The starting design is a 70-residue helical minibinder, modelled with its second helix lying across its target, a bacterial 4-carboxymuconolactone decarboxylase.

Target sequence: MPGRRQRTAQGDPFLAPFFETVIEHVWGGVWNRPGLDLKYRSLVVVSVLAATGHNQELKTHLRGALNLGWTVDELREALLQVGAYAGFSAAHEALDVLSEIVTPG

Starting design: MSEEREEELEKALEKIERLAKRDGGLSERQVKIVATMLRMFAIISETDEEFREAKRRVLEYVERLERENQ

Predicted complex (target, then binder):
């Protein structure tokens, strides 16, 4: 995972087995599969993170989705769709995260 | 993504591909995993500095893989 903490960059022994598992299964087992383009995988990831309330990771992946070509309007619609099935409190928090990304300051 | 970040990504990917061709280097599977990580970290990083840090960590992981393969 991109390091927000210096300890993970240095291969923290306590976290090393977790990161090795992530590397092998998430990056090596799912993200690199050919049957779905990265753009659409990013939308699935955004949807899951919004529904489960993992807002720090959601912020990272909303930026990634924009860089992969999703528009702000499309992501707003996706988060509304998530709210219809996961609850509008989760959608509200997720939309606040998107607003933070696209609003200066 | 900035032109500088794209250049840094491309150089890192070229290095990783060369390691797949060396005796005692990375396996084809290891190269694919590392390349996927580098591409996604370039895409999801907020700043060029964040990407450089992520790239550095990936390359440190690559050094461990090389030691383990030998």
């Amino acid at each position: 995972m991109p390091g927000r903490r210096q300890r993970t960059a240095q291969g923290d022994p306590f976290l090393a087995p977790f990161f090795e598992t992530v590397i092998e299964h998430v990056w090596g087992g799912v993200w690199n599969r050919p049957g779905l383009d990265l753009k659409y995988r990013s939308l699935v990831v955004v949807s899951v993170l919004a529904a489960t309330g993992h807002n720090q990771e959601l912020k990272t992946h909303l930026r990634g989705a924009l860089n992969l070509g999703w528009t702000v309007d499309e992501l707003r619609e996706a988060l509304l769709q998530v709210g219809a099935y996961a609850g509008f409190s989760a959608a509200h928090e997720a939309l606040d995260v998107l607003s933070e990304i696209v609003t200066p300051g | 993504m900035s032109e500088e970040r794209e250049e840094e990504l491309e150089k890192a990917l070229e290095k990783i591909e060369r390691l797949a061709k060396r005796d005692g280097g990375l396996s084809e599977r290891q190269v694919k995993i590392v390349a996927t990580m580098l591409r996604m970290f370039a895409i999801i990083s907020e700043t060029d500095e964040e990407f450089r840090e992520a790239k550095r960590r990936v390359l440190e992981y690559v050094e461990r893989l090389e030691r383990e393969n030998q």

The binder's T36, M37, M40 and F41 cover a largely nonpolar target patch around W27 and W31, while its I43 and I44 sit by the target's G64. Salt bridges flank this core, joining binder R29 to target E24 and binder E46 to target R63. All structures and binding effects here come from computation rather than measurement. Every mutation is made in the binder, on the best design so far, called the incumbent.

Problem: What follows from K to Y at position 32, I to T at position 44 and Y to L at position 61?

Solution: Binding is predicted to weaken greatly, and the variant cannot be placed reliably. Binder I44 originally rests on target P2, T60 and G64, and binder Y61 on target I23. Shrinking both may cost nonpolar contact, though the new tyrosine could also contribute.

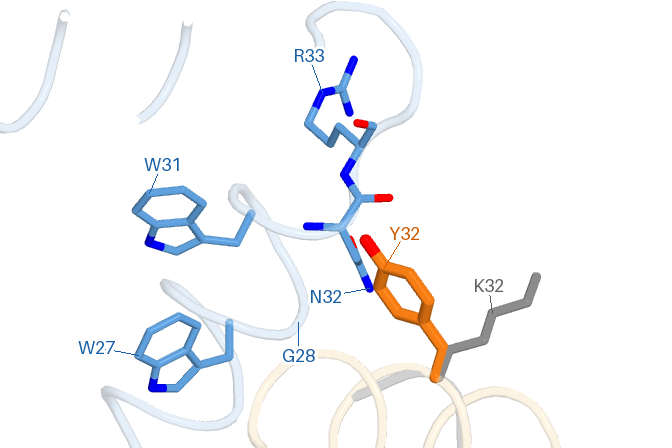
K to Y at position 32, overlaid on the earlier pose near target W31 and N32, with the old side chain gray, the new one orange and target residues blue. Only one of the repeated predictions is pictured each time, with dashes for its possible hydrogen bonds; the text follows the consensus of the predictions, so the two can differ.

Problem: How does the design take F to I at position 41 with E to G at position 60?

Solution: The pair is predicted to weaken binding. The pose becomes uncertain, so only the old contacts guide us. Binder F41 lies against target P2 and W27, which isoleucine may reach less well, and glycine could loosen the third helix.

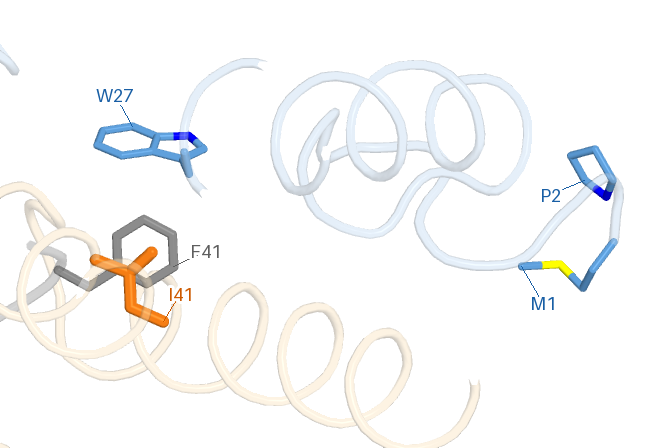
F to I at position 41, with target M1, P2 and W27.

Problem: What about E to D at position 50 and E to G at position 53, both in the third helix?

Solution: Predicted binding hardly changes, and the incumbent stays. Neither position holds a lasting target contact before or after, which probably explains the tolerance. Elsewhere, binder R57 gains target T8 while binder F41 leaves target P2.

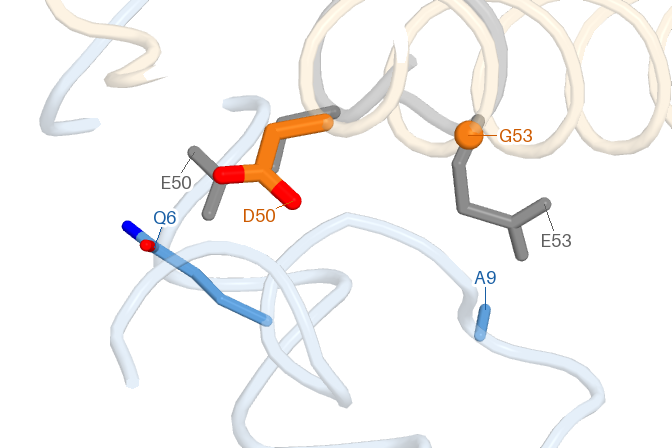
E to D at position 50 and E to G at position 53, with target Q6 and A9.

Problem: Suppose we make I to F at position 44 and E to D at positions 46 and 60. What happens?

Solution: Weaker binding is predicted, with no dependable pose. Aspartate keeps the charge of binder E46 but may be too short for its bridge to target R63. The rigid ring at position 44 is another possible cause.

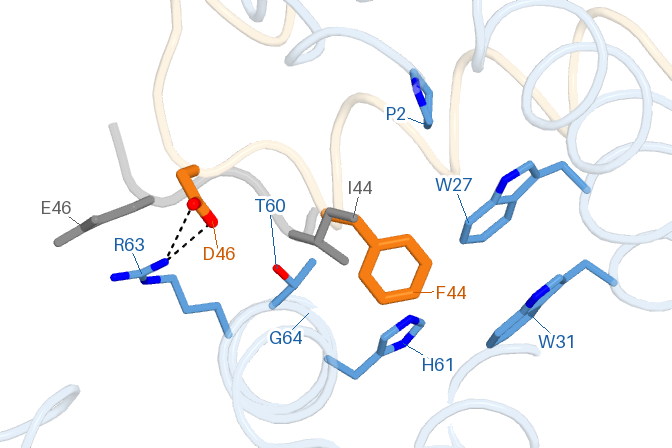
I to F at position 44 and E to D at position 46, with target T60, R63 and G64.

Problem: What comes of M to L at position 40 and R to V at position 64?

Solution: This variant is predicted to weaken binding, and its placement is unclear. Binder M40 fits among target W27, W31 and L38, whereas binder R64 only grazes target E20. Branched leucine may fit that site less well than flexible methionine, although the mutations are not separated.

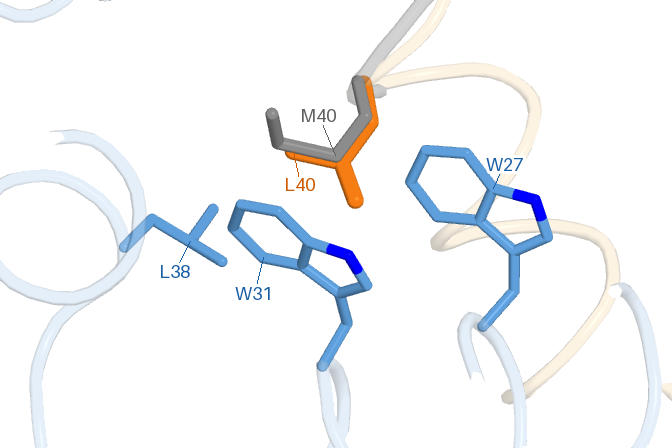
M to L at position 40, with target W27, W31 and L38.

Problem: How do R to Y at position 29, I to F at position 33, F to W at position 41 and R to F at position 57 fare?

Solution: Together they are predicted to weaken binding. Tyrosine cannot keep the salt bridge to target E24, and larger rings may crowd target G28 and W27. Without a trustworthy pose, these remain guesses.

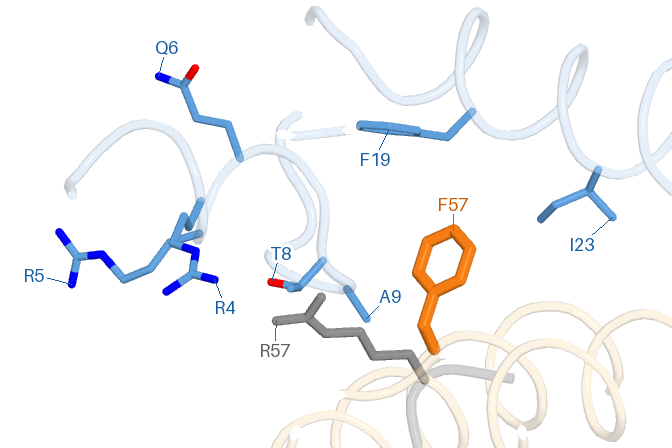
R to F at position 57, with target R4, R5, Q6 and T8.

Problem: What results from I to Y at position 44, A to S at position 54 and R to F at position 57?

Solution: Binding is predicted to stay about level, so nothing is carried forward. The binder shifts, and its Y44 keeps target T60 and G64 while trading P2 for H61. Its S54 and F57 find no steady partner. The site can apparently hold a ring, without net benefit here.

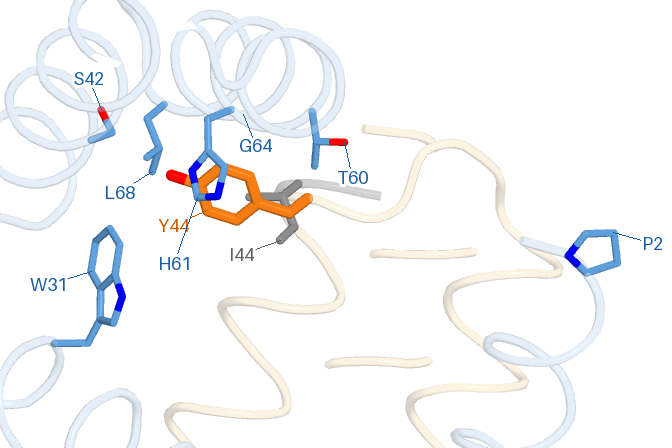
I to Y at position 44, with target T60, H61 and G64.

Problem: Consider R to H at position 29, F to Y at position 41 and E to Y at position 53. Which way does binding move?

Solution: It is predicted to weaken, and no clear pose emerges. Histidine, shorter and mostly neutral, is probably a poor partner for target E24, and binder Y41 brings a hydroxyl to a nonpolar site.

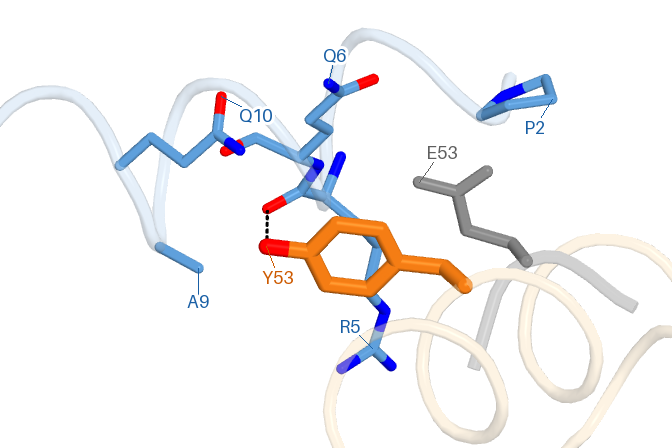
E to Y at position 53, with target R5, Q6 and A9.

Problem: What is the effect of F to Q at position 41, I to W at position 44 and Y to L at position 61?

Solution: The prediction is weaker binding. All of these positions make nonpolar contacts in the incumbent, with target P2, W27 or I23 among their partners. Polar glutamine, bulky tryptophan or shorter leucine could each disturb them, but the pose is too uncertain to tell.

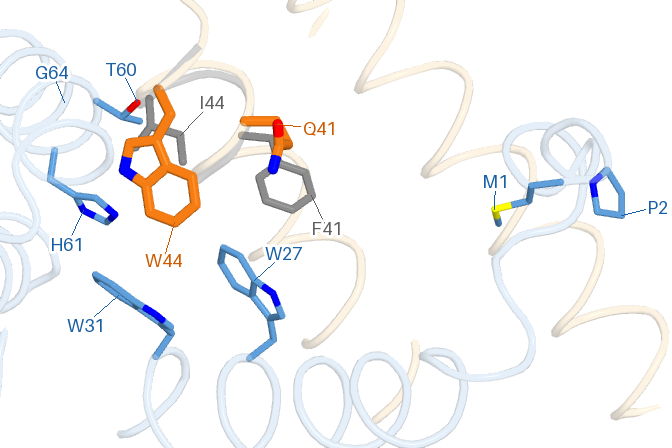
I to W at position 44 and F to Q at position 41, with target P2, W27 and T60.

Problem: Now take I to M at position 33, F to I at position 41, I to L at position 43 and I to Y at position 44. What changes?

Solution: Predicted binding is much the same, and the incumbent remains. In a shifted pose, binder I41 only brushes target W27, but binder Y44 reaches it, along with H61 and L68, perhaps compensating. Binder M33 stays on target G28, and binder L43 keeps the backbone hydrogen bond to target N67.

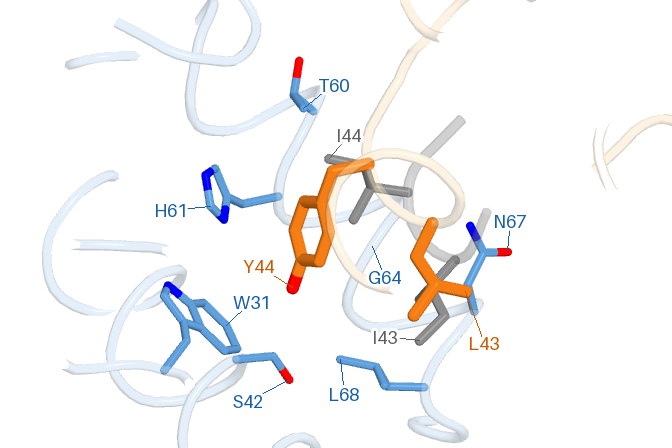
I to Y at position 44 and I to L at position 43, with target H61, G64, N67 and L68.

Problem: Where do F to L at position 41, I to V at position 44, E to D at position 46 and E to K at position 60 lead?

Solution: These mutations are predicted to weaken binding and leave the pose unresolved. The side chains facing target W27, T60 and R63 all shrink, so individually conservative changes may add up to a loose fit.

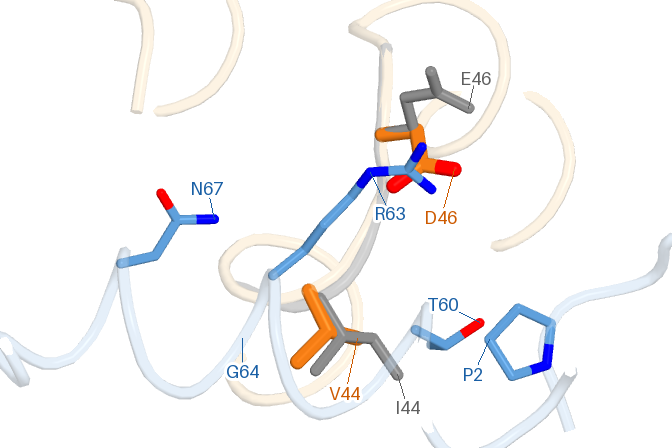
I to V at position 44 and E to D at position 46, overlaid on the earlier pose near target T60, R63 and G64.

Problem: What do S to A at position 45, A to D at position 54, R to F at position 57 and E to A at position 66 do?

Solution: They are predicted to strengthen binding, and this variant becomes the incumbent. Binder position 54, previously unengaged, now touches target G3 and forms a salt bridge with target R7. Binder F57 lies along target Q6, R7 and Q10, where the arginine only skimmed G3, R4 and R5. The alanines make little or no contact. Since F57 appeared earlier without a gain, it may need D54 beside it, though neither is isolated.

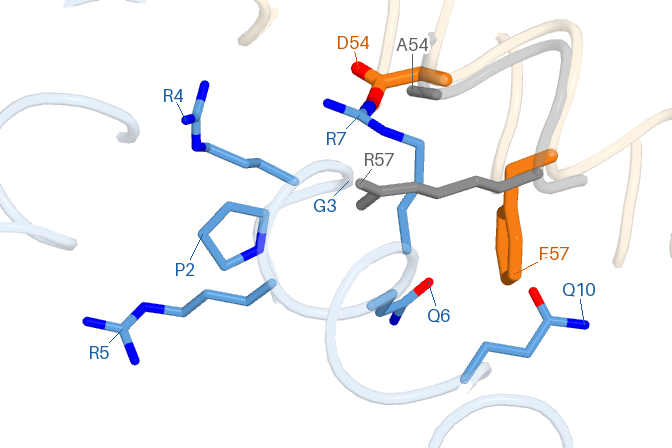
R to F at position 57 and A to D at position 54, with target G3, Q6, R7 and Q10.

Problem: What happens with M to L at position 37 and E to Q at position 46?

Solution: Binding is predicted to weaken. Binder L37 keeps target I23 and W27, but binder Q46 offers target R63 a hydrogen bond in place of a salt bridge. Binder T36 also leaves target W31 while gaining a hydrogen bond to target N32. Either loss might matter.

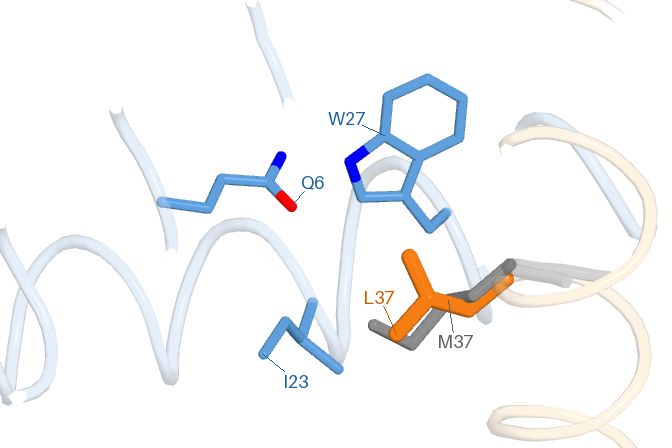
M to L at position 37, with target I23 and W27.

Problem: How about R to K at position 29, I to L at position 33 and F to L at position 41?

Solution: Though conservative, the set is predicted to weaken binding. Binder K29 loses the bridge to target E24, binder L33 keeps target G28 but loses I23, and binder L41 gives up target G3 and W27. Similar chemistry apparently does not guarantee similar reach.

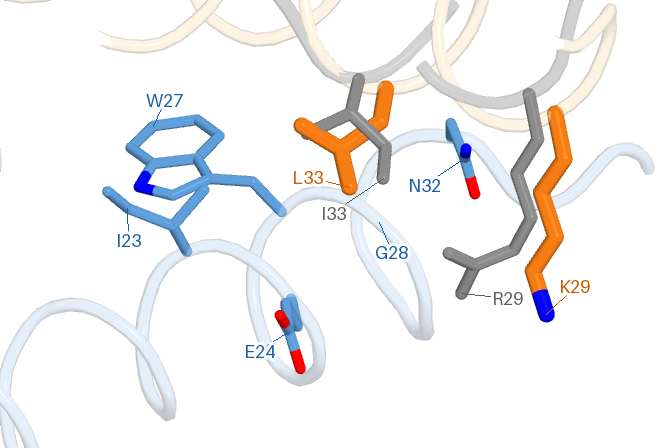
I to L at position 33 and R to K at position 29, with target I23, E24 and G28.

Problem: What follows from I to T at position 33 and I to V at position 43?

Solution: This pair is predicted to strengthen binding and is carried forward. Binder T33 keeps target G28, trades I23 for W27 and hydrogen-bonds to target N32, as binder T36 now does too. Threonine's methyl and hydroxyl seem suited to this border between nonpolar and polar surface. Binder V43 keeps the old contacts and fits against target N67. The gain comes even though binder E46 loses its salt bridge.

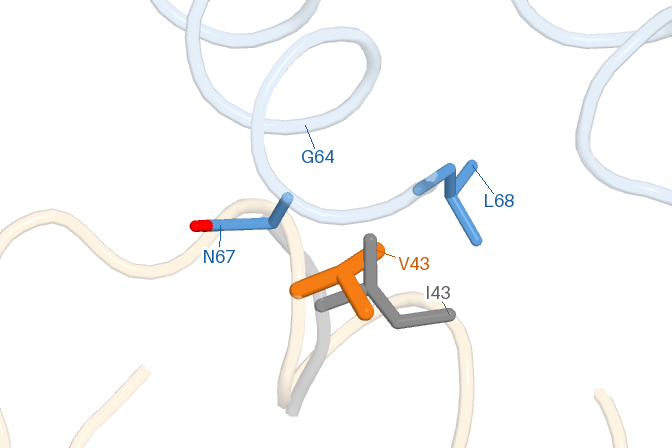
I to V at position 43, with target G64, N67 and L68.

Problem: What is the result of T to A at position 36, E to N at position 53 and D to G at position 54?

Solution: A large weakening of binding is predicted, with no credible pose. In the incumbent, binder E53 and D54 both form salt bridges with target R7, and binder T36 touches target W27 and W31 while bonding to N32. Removing both charges and the hydroxyl probably loosens separate anchors at once. Position 53, dispensable earlier, now has a partner to lose.

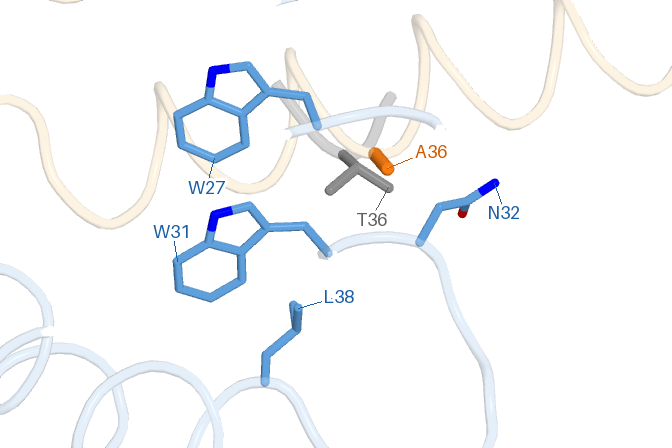
T to A at position 36, with target W27, W31 and N32.

Problem: How does the design respond to K to E at position 32, T to S at position 33, E to Y at position 46 and D to Y at position 54?

Solution: Binding is predicted to weaken sharply, and the binder's placement is in doubt. Binder Y54 cannot form the salt bridge to target R7, and binder S33 lacks a methyl to offer target W27. The changes beside target N32 and R63 may contribute too.

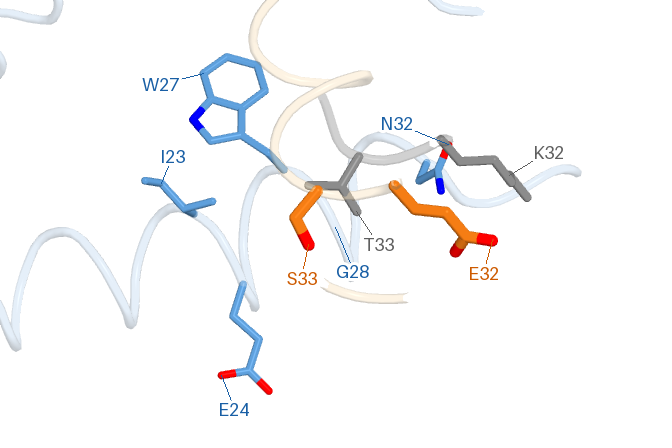
T to S at position 33 and K to E at position 32, with target W27, G28 and N32.

Problem: What comes of V to P at position 43, I to L at position 44 and E to A at position 46?

Solution: Stronger binding is predicted, making this the incumbent. Binder L44 reaches target P2, T60 and H61, where isoleucine had come to touch only T60. Binder P43 sits on target G64 and L68 and retains the backbone hydrogen bond to N67; proline is perhaps tolerated because the helix is ending. Binder A46 nearly lets go of target R63, suggesting that contact is dispensable here. No single mutation can be credited.

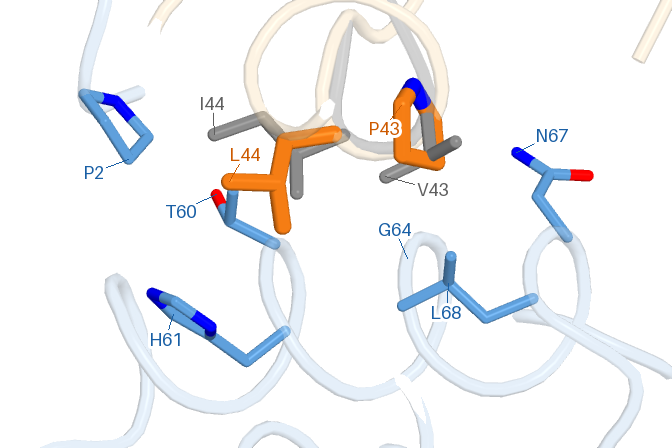
I to L at position 44 and V to P at position 43, with target T60, H61, G64 and L68.

That last variant is the best overall, with a confidently modelled interface and far stronger predicted binding than the start.

Final design: MSEEREEELEKALEKIERLAKRDGGLSERQVKTVATMLRMFAPLAATDEEFREDKRFVLEYVERLARENQ

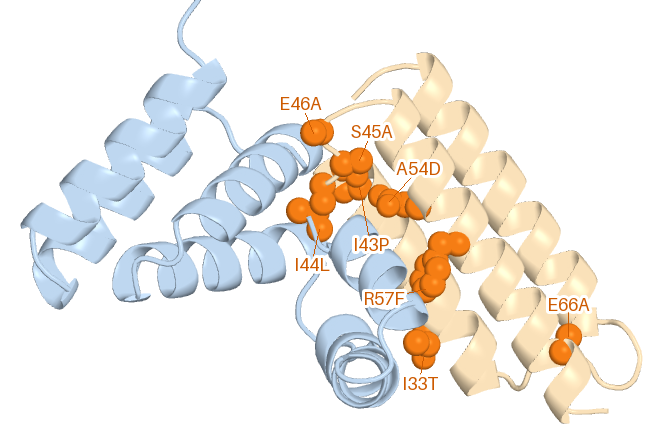
The whole final complex, with the target pale blue, the binder pale orange and side chains that differ from the start as orange spheres.

What does this target want? The predictions favor a nonpolar core of binder M37, M40 and F41 over target W27 and its neighbors, with binder Y61 on target I23. They favor threonines at binder positions 33 and 36, which combine tryptophan contact with hydrogen bonds to target N32, and arginine at position 29, which ends up bonding to the backbone of target E24 and G28. Near target G64, they favor a compact residue at binder position 43 and leucine at 44, while 46 need not be charged. Around target R7, they favor acids at binder positions 53 and 54 beside phenylalanine at 57.

The predictions disfavor stripping those acids or the hydroxyl at position 36, and no variant replacing binder R29, M37, M40 or F41 comes out ahead. Because the mutations always come in groups, these preferences describe combinations more securely than single residues.